Designing a nanobody against Torulaspora Cx9C motif-containing protein 4

The target is mitochondrial Cx9C motif-containing protein 4 from Torulaspora, or possibly one domain of it: MSDPCKPEACAIQNCLISSDYKESKCQDLVDQLYRCCDKFYKEDGKENKSPCCPKPDLLALKMKQRGL

The starting nanobody, numbered sequentially along its chain, is: EVQLVESGGGQVETGGSLRLSCQASGSDDSIWLEAWFRQRPGKEREFVATIRLADGSATYGSSVKGRFTISRDNAKSTVYLQMNSLKPEDTAVYYCYALSHGGFSWGQGTQVTVSS

Predicted starting complex, target first:
């Protein structure tokens, strides 16, 4: 079953592989995933689970830590 | 957050074999990819092997291809690195790595020493 943030998750994996796991080069993609997940929870509400997204509480923590 | 603990390091003679283990733990994290890296004396940390959890596909660094095998036991949340035909150049601290929706995680490392 497709997940709306799966492209963002795949992009992180591909970035790590292509950059020889230089995480600093992939940070913007992590931010994009979290923004996608935030939109997902706000639009579809509280019921939803996504294997590509942290649960809402962890997402909020991660976004706060990253200034998002 | 994912926590990673490596084990299985030690000393072995040239031509020998060793199996490293990395057990993952952590609440509600889904792991997408796991990998092994190593840092040889005086060198930067370098890629050894990776496995994607979605399909089990594996990729190896050129210096270990054909000698090392990465695998995963999903029920135990454990990734393995089988190291065969070991050479003194394989002496390094080996690190486990994971990517999950909670971010990037590294283990503390385990020493492998290959004696001649």
């Amino acid at each position: 079953m497709s997940d709306p943030c799966k492209p963002e998750a795949c992009a992180i994996q591909n970035c790590l592989i292509s950059s020889d796991y230089k995480e600093s080069k992939c940070q913007d993609l992590v931010d994009q995933l979290y923004r996608c997940c935030d939109k997902f929870y706000k639009e579809d509400g509280k019921e939803n689970k996504s294997p590509c997204c942290p649960k809402p509480d962890l997402l909020a923590l991660k976004m706060k830590q990253r200034g998002l | 957050e994912v926590q990673l603990v490596e084990s299985g390091g030690g000393q072995v003679e040239t031509g020998g074999s060793l199996r490293l283990s990395c057990q993952a733990s952590g609440s509600d994290d889904s792991i997408w990819l796991e990998a092994w890296f190593r840092q040889r004396p005086g060198k930067e940390r370098e890629f050894v092997a990776t496995i994607r959890l979605a399909d089990g596909s594996a990729t190896y660094g050129s210096s270990v291809k054909g000698r090392f095998t990465i695998s995963r036991d999903n029920a135990k949340s454990t990734v393995y690195l089988q190291m065969n035909s070991l050479k003194p150049e394989d002496t390094a601290v080996y690190y486990c790595y994971a990517l999950s929706h909670g971010g990037f995680s590294w283990g503390q490392g385990t020493q492998v020493t290959v004696s001649s």

All structures and binding outcomes here are computed predictions, with no experiment behind them.

Should R52I be adopted, the target is predicted to be held far more weakly. In the starting design, our first baseline, this CDR2 arginine hydrogen-bonds to target N14. Isoleucine's side chain cannot do that, which may be why the mutant finds no reliable binding position.

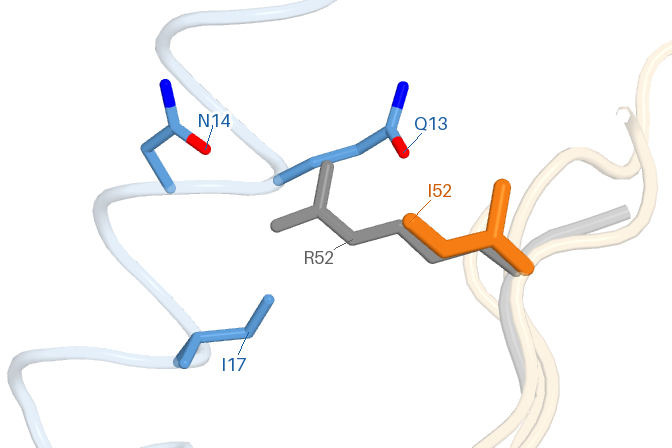
R52I overlaid on the baseline pose near target Q13, N14 and I17, with the old side chain gray, the new one orange and target residues blue. Throughout, dashed lines are the polar contacts of just the one model drawn; the description keeps to bonds found in a majority of the models.

Bearing R52E, Y97M and L99Y, the binder is predicted to bind far less strongly. In the baseline, R52 bonds to target N14, Y97 lies against target L16 and Y21 and bonds to E23, and L99 covers target I12, Q13 and L16. The mutant cannot be placed with confidence, and no single substitution can be blamed.

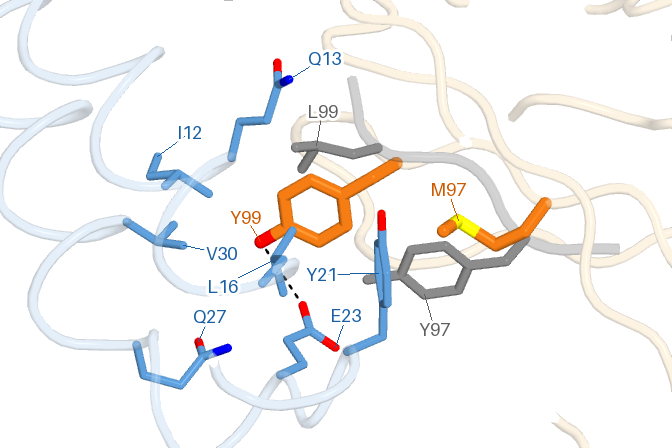
L99Y and Y97M among target I12, Q13, L16, Y21 and E23.

F104S in the binder is expected to lower affinity. This CDR3 phenylalanine rests on target I12, L16, E23 and V30. A small, polar serine probably suits that largely nonpolar patch poorly, though the mutant's placement is too uncertain to say more.

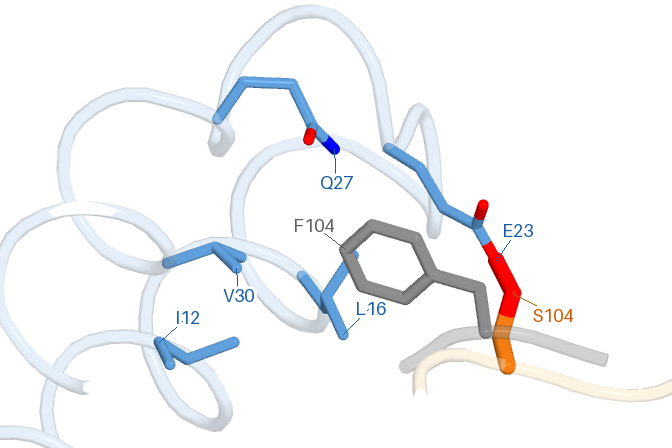
F104S beside target I12, L16, E23 and V30.

For H101N, predicted binding is higher, and this mutant becomes the baseline. The CDR3 histidine sits against target C53 and P54, while asparagine also touches C52 and hydrogen-bonds to the backbone of P51 and C53. Its compact amide seems well matched to this loop. Binder S30 and W32 also gain contacts with target P51, while F104 loses target I12.

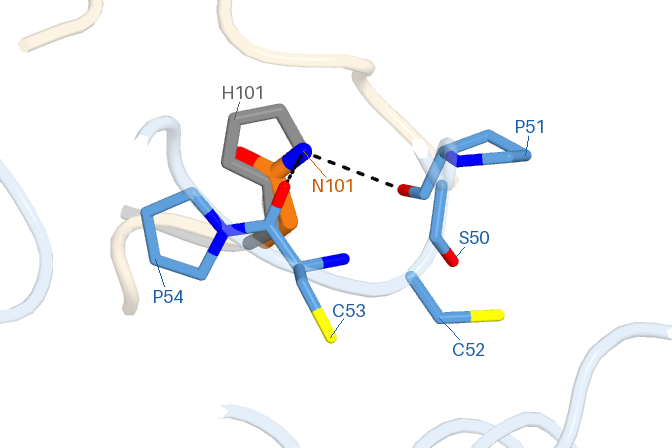
H101N at the target stretch from S50 to P54.

Should S30F and Y97I be adopted, the modelled hold on the target will be far weaker. Together they put a bulky ring where S30 meets target P51 and remove the tyrosine spanning target L16, Y21 and E23. No dependable complex emerges, and either change could be responsible.

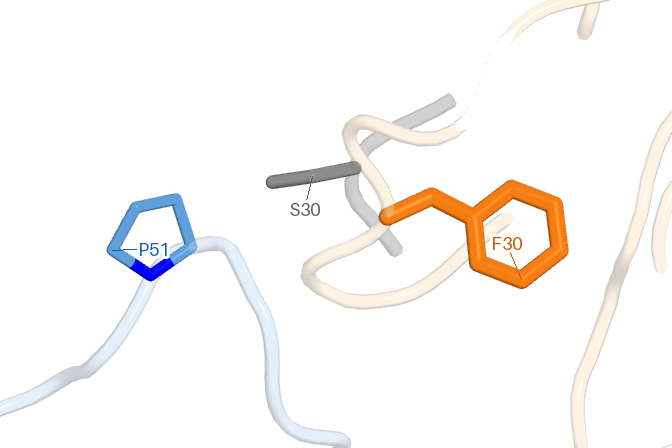
S30F next to target P51.

Bearing Y97R, the binder is predicted to bind less strongly. Arginine forms a salt bridge with target E23 but gives up the tyrosine's contacts with L16 and Y21. The binder shifts, gaining some CDR1 contacts while losing the salt bridges from its E1 to target K62 and its D28 to target K55. Charge pairing apparently cannot replace the ring's fit.

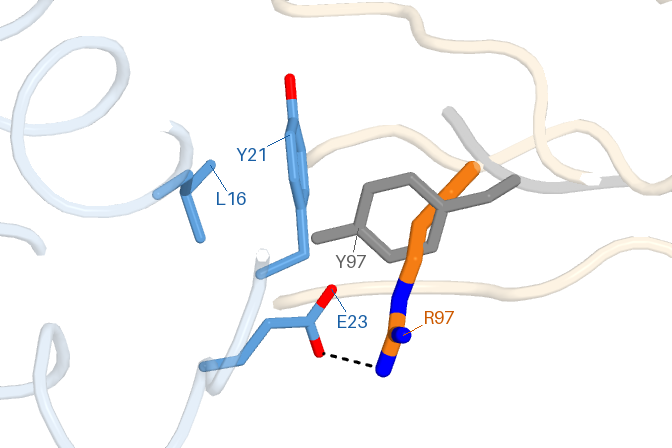
Y97R with target L16, Y21 and E23.

T50L, R52A and G102Q in the binder are expected to lower affinity sharply. L50 still touches target Y21 but lacks threonine's hydrogen bond, and A52 drops what is only a glancing contact in this baseline. Q102 leans on target L58, whereas the glycine's backbone bonds to target Y34 and K62. Lost hydrogen bonds are a plausible cause, though the three effects cannot be separated.

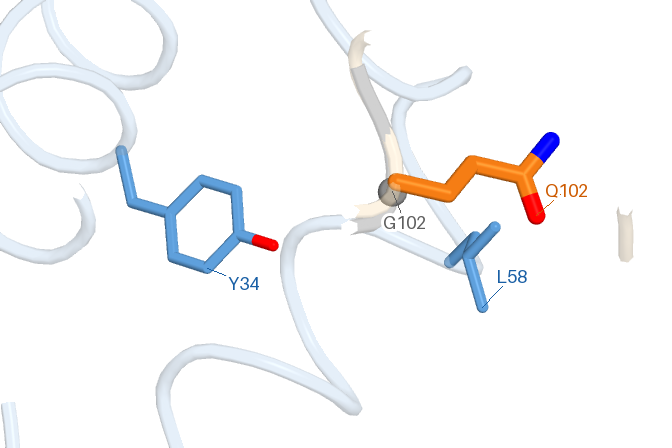
G102Q near target Y34 and L58.

For Y97F with L99F, computed binding is much lower. Lacking the hydroxyl, F97 only grazes target E23 and no longer rests on L16 or Y21. F99 keeps target I12 and L16 but loses Q13, and CDR1 lets go of target P51. The missing hydroxyl, the added bulk at 99, or both may unsettle the fit.

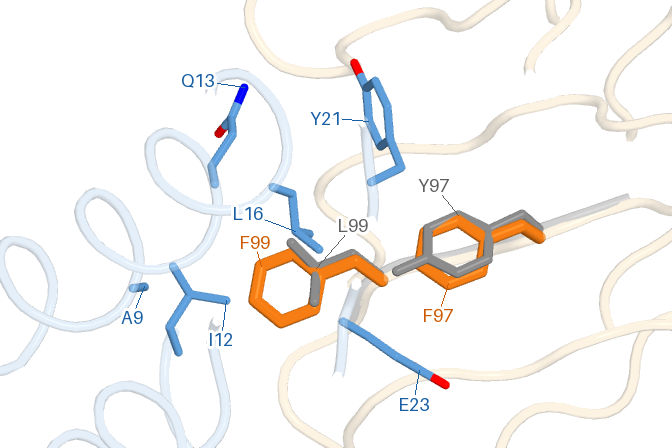
L99F and Y97F facing target I12, Q13, L16, Y21 and E23.

Should F104P be adopted, the target is predicted to be held about equally tightly, so the baseline stays. Proline loses the ring's contacts with target L16 and V30 and only brushes E23, and binder Y97 loses its hydrogen bond. New contacts from binder W32 to target I12 and L33 may compensate. A ring at 104 thus seems dispensable in some cases, even though serine fares poorly.

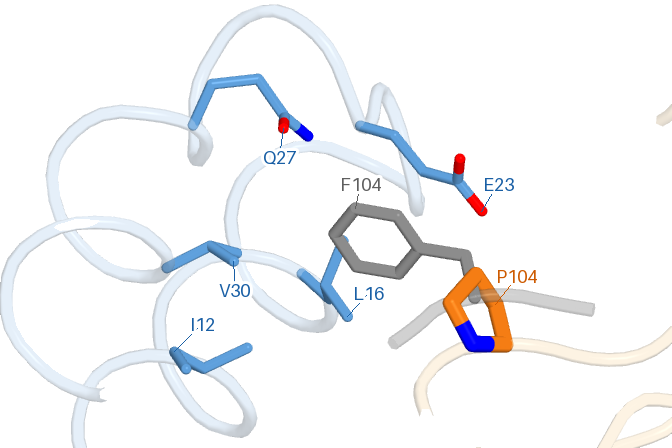
F104P beside target L16, E23 and V30.

Bearing W32F and A54E, the binder is predicted to bind more strongly, and both are carried forward. In CDR1, F32 keeps the tryptophan's contacts with target A9, Q13 and C52, while binder S30 takes over hydrogen bonding to the target P51 backbone. In CDR2, E54 forms a salt bridge with target K6, where alanine has no lasting contact. The new charge pair is a tempting explanation, but neither substitution is tested alone.

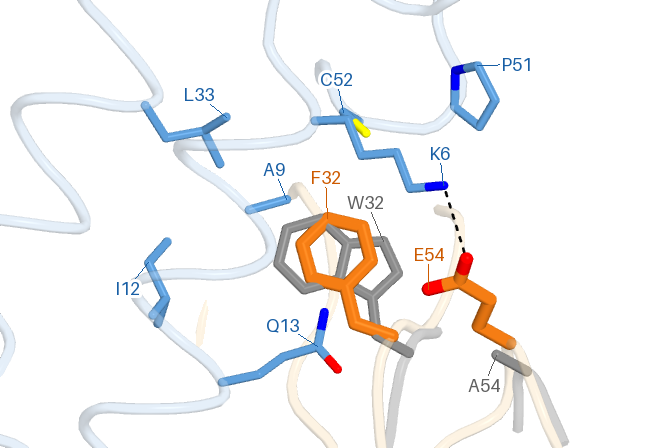
W32F and A54E with target K6, A9, Q13, P51 and C52.

T50P, N101I and F104Y in the binder are expected to lower affinity greatly. They remove the side chains that hydrogen-bond to target Y21 and the target loop backbone, and add a hydroxyl to the ring near target V30. Without a trustworthy model of this complex, each one's share is unknown.

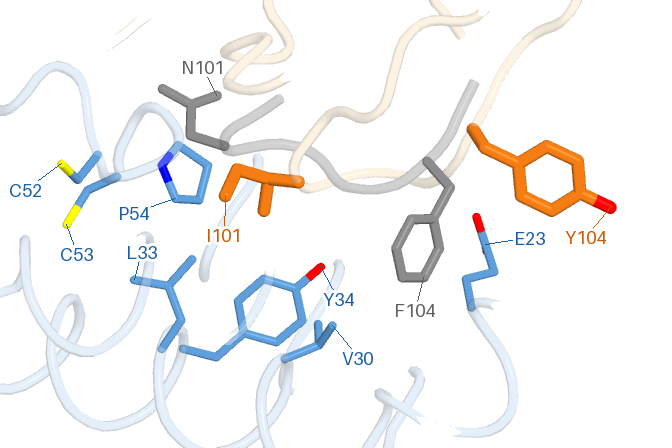
N101I and F104Y near target E23, V30, Y34 and C52 to P54.

For Y97H, predicted binding is far lower. Histidine keeps the contact with target Y21 and the hydrogen bond to E23 but loses L16, which suggests that tyrosine's larger, less polar ring matters. Other binder residues gain contacts, however, so the contacts do not fully explain a drop this large.

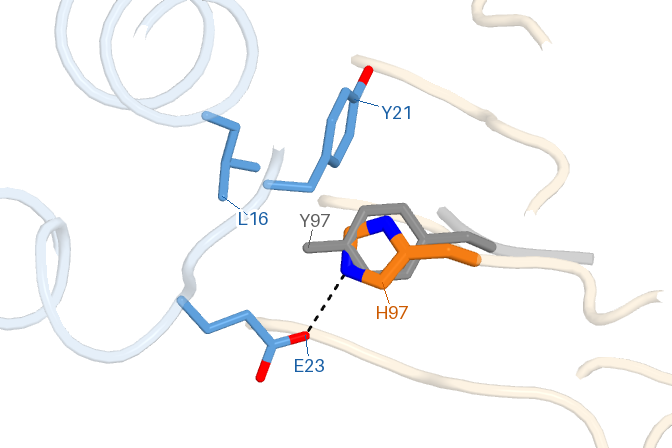
Y97H with target L16, Y21 and E23.

Should D28Q and S30W be adopted, the target is expected to be held more weakly. Neutral Q28 loses the aspartate's salt bridge to target K55, and W30 touches target P51 without serine's bond to its backbone. Both polar links plausibly contribute something that larger side chains do not replace.

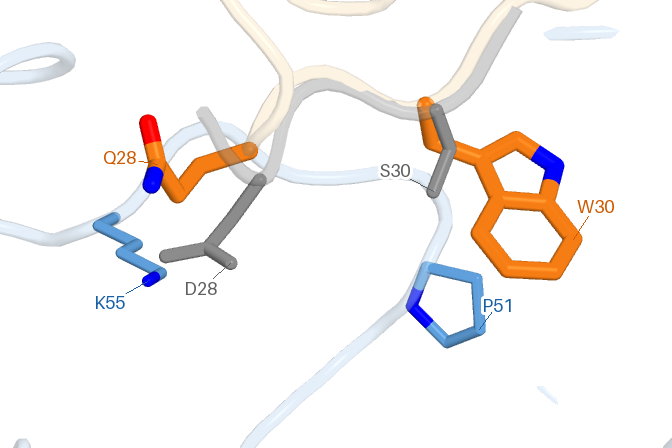
S30W and D28Q beside target P51 and K55.

Bearing S30T, L53I and D55T, the binder is predicted to bind more strongly, and all three join the baseline. T30 retains a hydroxyl and, like serine, touches target P51 and bonds to its backbone. Binder positions 53 and 55 have no consistent target contact before or after, so the contacts leave this gain unexplained.

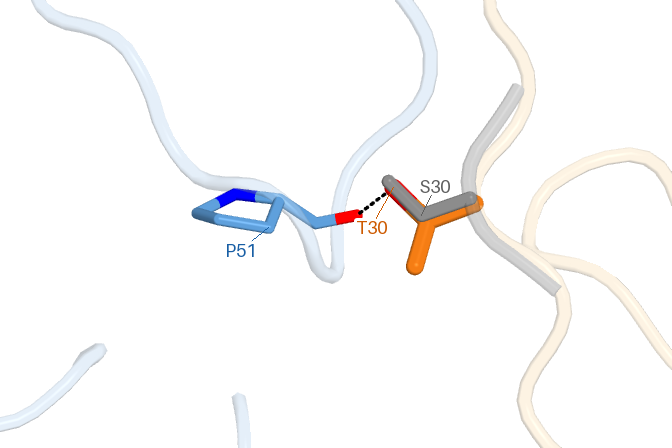
S30T next to target P51.

D29L, I31V and E34M in the binder are expected to raise affinity, and this mutant becomes the baseline. D29 scarcely reaches target L58, whereas leucine settles against it, a natural nonpolar pairing. Binder F32 also picks up target L33. Positions 31 and 34 stay off the interface, though they could help indirectly by shaping CDR1.

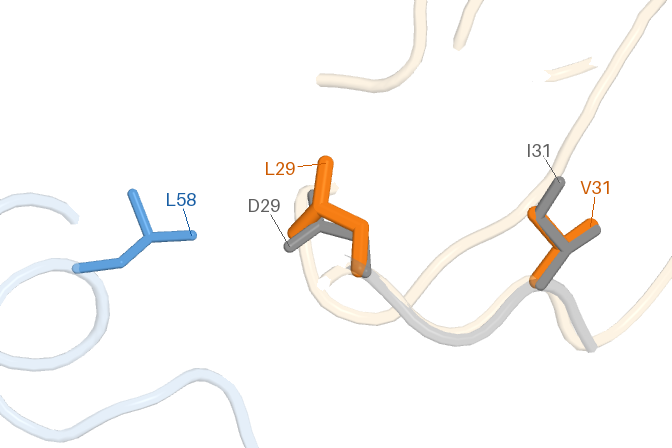
D29L and I31V, shown with target L58.

For L33Y, G103T and F104Y together, computed binding is much lower. In the baseline, binder L33 lies on target Q13 and I17, G103 skims target Y34, and F104 covers target L16, E23 and V30. Every replacement is larger, so crowding is possible, but there is no reliable bound structure to confirm it.

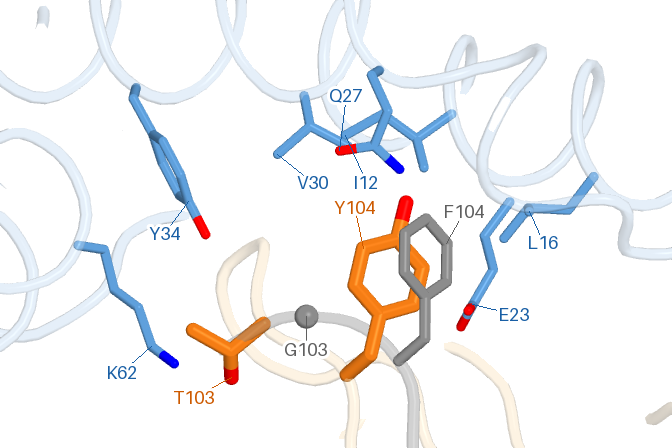
F104Y and G103T among target L16, E23, V30, Y34 and K62.

Should L29V, L33F and L99F be adopted, the predicted hold on the target will be far weaker. Valine shortens the side chain that reaches target L58, and two rings replace leucines lying along the target helix from I12 to I17. That surface may have little room for them, but the mutant's placement is uncertain and the effects are entangled.

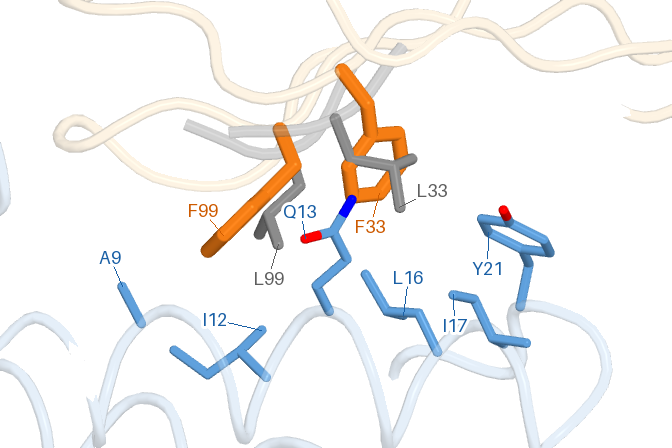
L33F and L99F along target I12, Q13, L16 and I17.

The best design overall carries D29L, S30T, I31V, W32F, E34M, L53I, A54E, D55T and H101N. Its interface is modelled with confidence, and its predicted binding is far better than at the start. Its sequence is: EVQLVESGGGQVETGGSLRLSCQASGSDLTVFLMAWFRQRPGKEREFVATIRIETGSATYGSSVKGRFTISRDNAKSTVYLQMNSLKPEDTAVYYCYALSNGGFSWGQGTQVTVSS

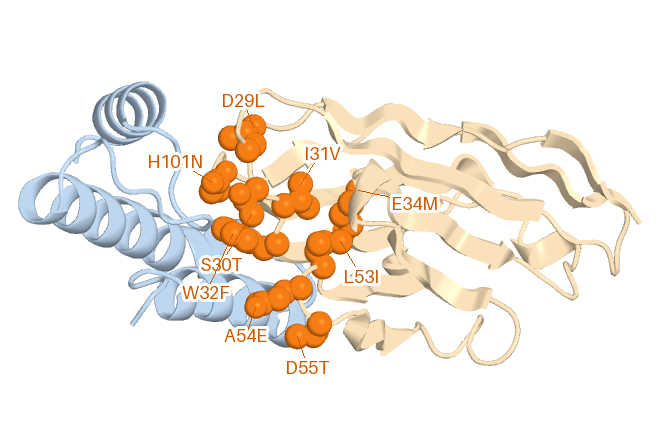
The final complex, with the target pale blue, the binder pale orange and side chains that differ from the start as orange spheres.

On the target's helical surface, the predictions favor closely fitted nonpolar and aromatic side chains. Binder Y97 is the clearest case, combining contact with target L16 and Y21 with a hydrogen bond to E23, and every mutant that replaces it fares worse. Binder F32, L33, L99 and F104 cover the neighboring surface, while framework F37 and F47 rest against target Y21.

Around that core, the predictions favor specific polar partners: asparagine at 101 and a small hydroxyl side chain at 30 for the target backbone at P51 to C53, T50 for target Y21, and R52 for target N14. The best design also pairs acidic D28 and E54 with target K55 and K6, L29 with target L58, and the G102 backbone with target K62, though these positions are only varied alongside others.

The predictions argue against trading hydrogen-bonding side chains at 30, 50, 52 or 101 for nonpolar ones, placing serine at 104, or putting aromatic rings at binder positions 33 and 99. Of these warnings, only R52I and F104S rest on single substitutions, so the others are more tentative.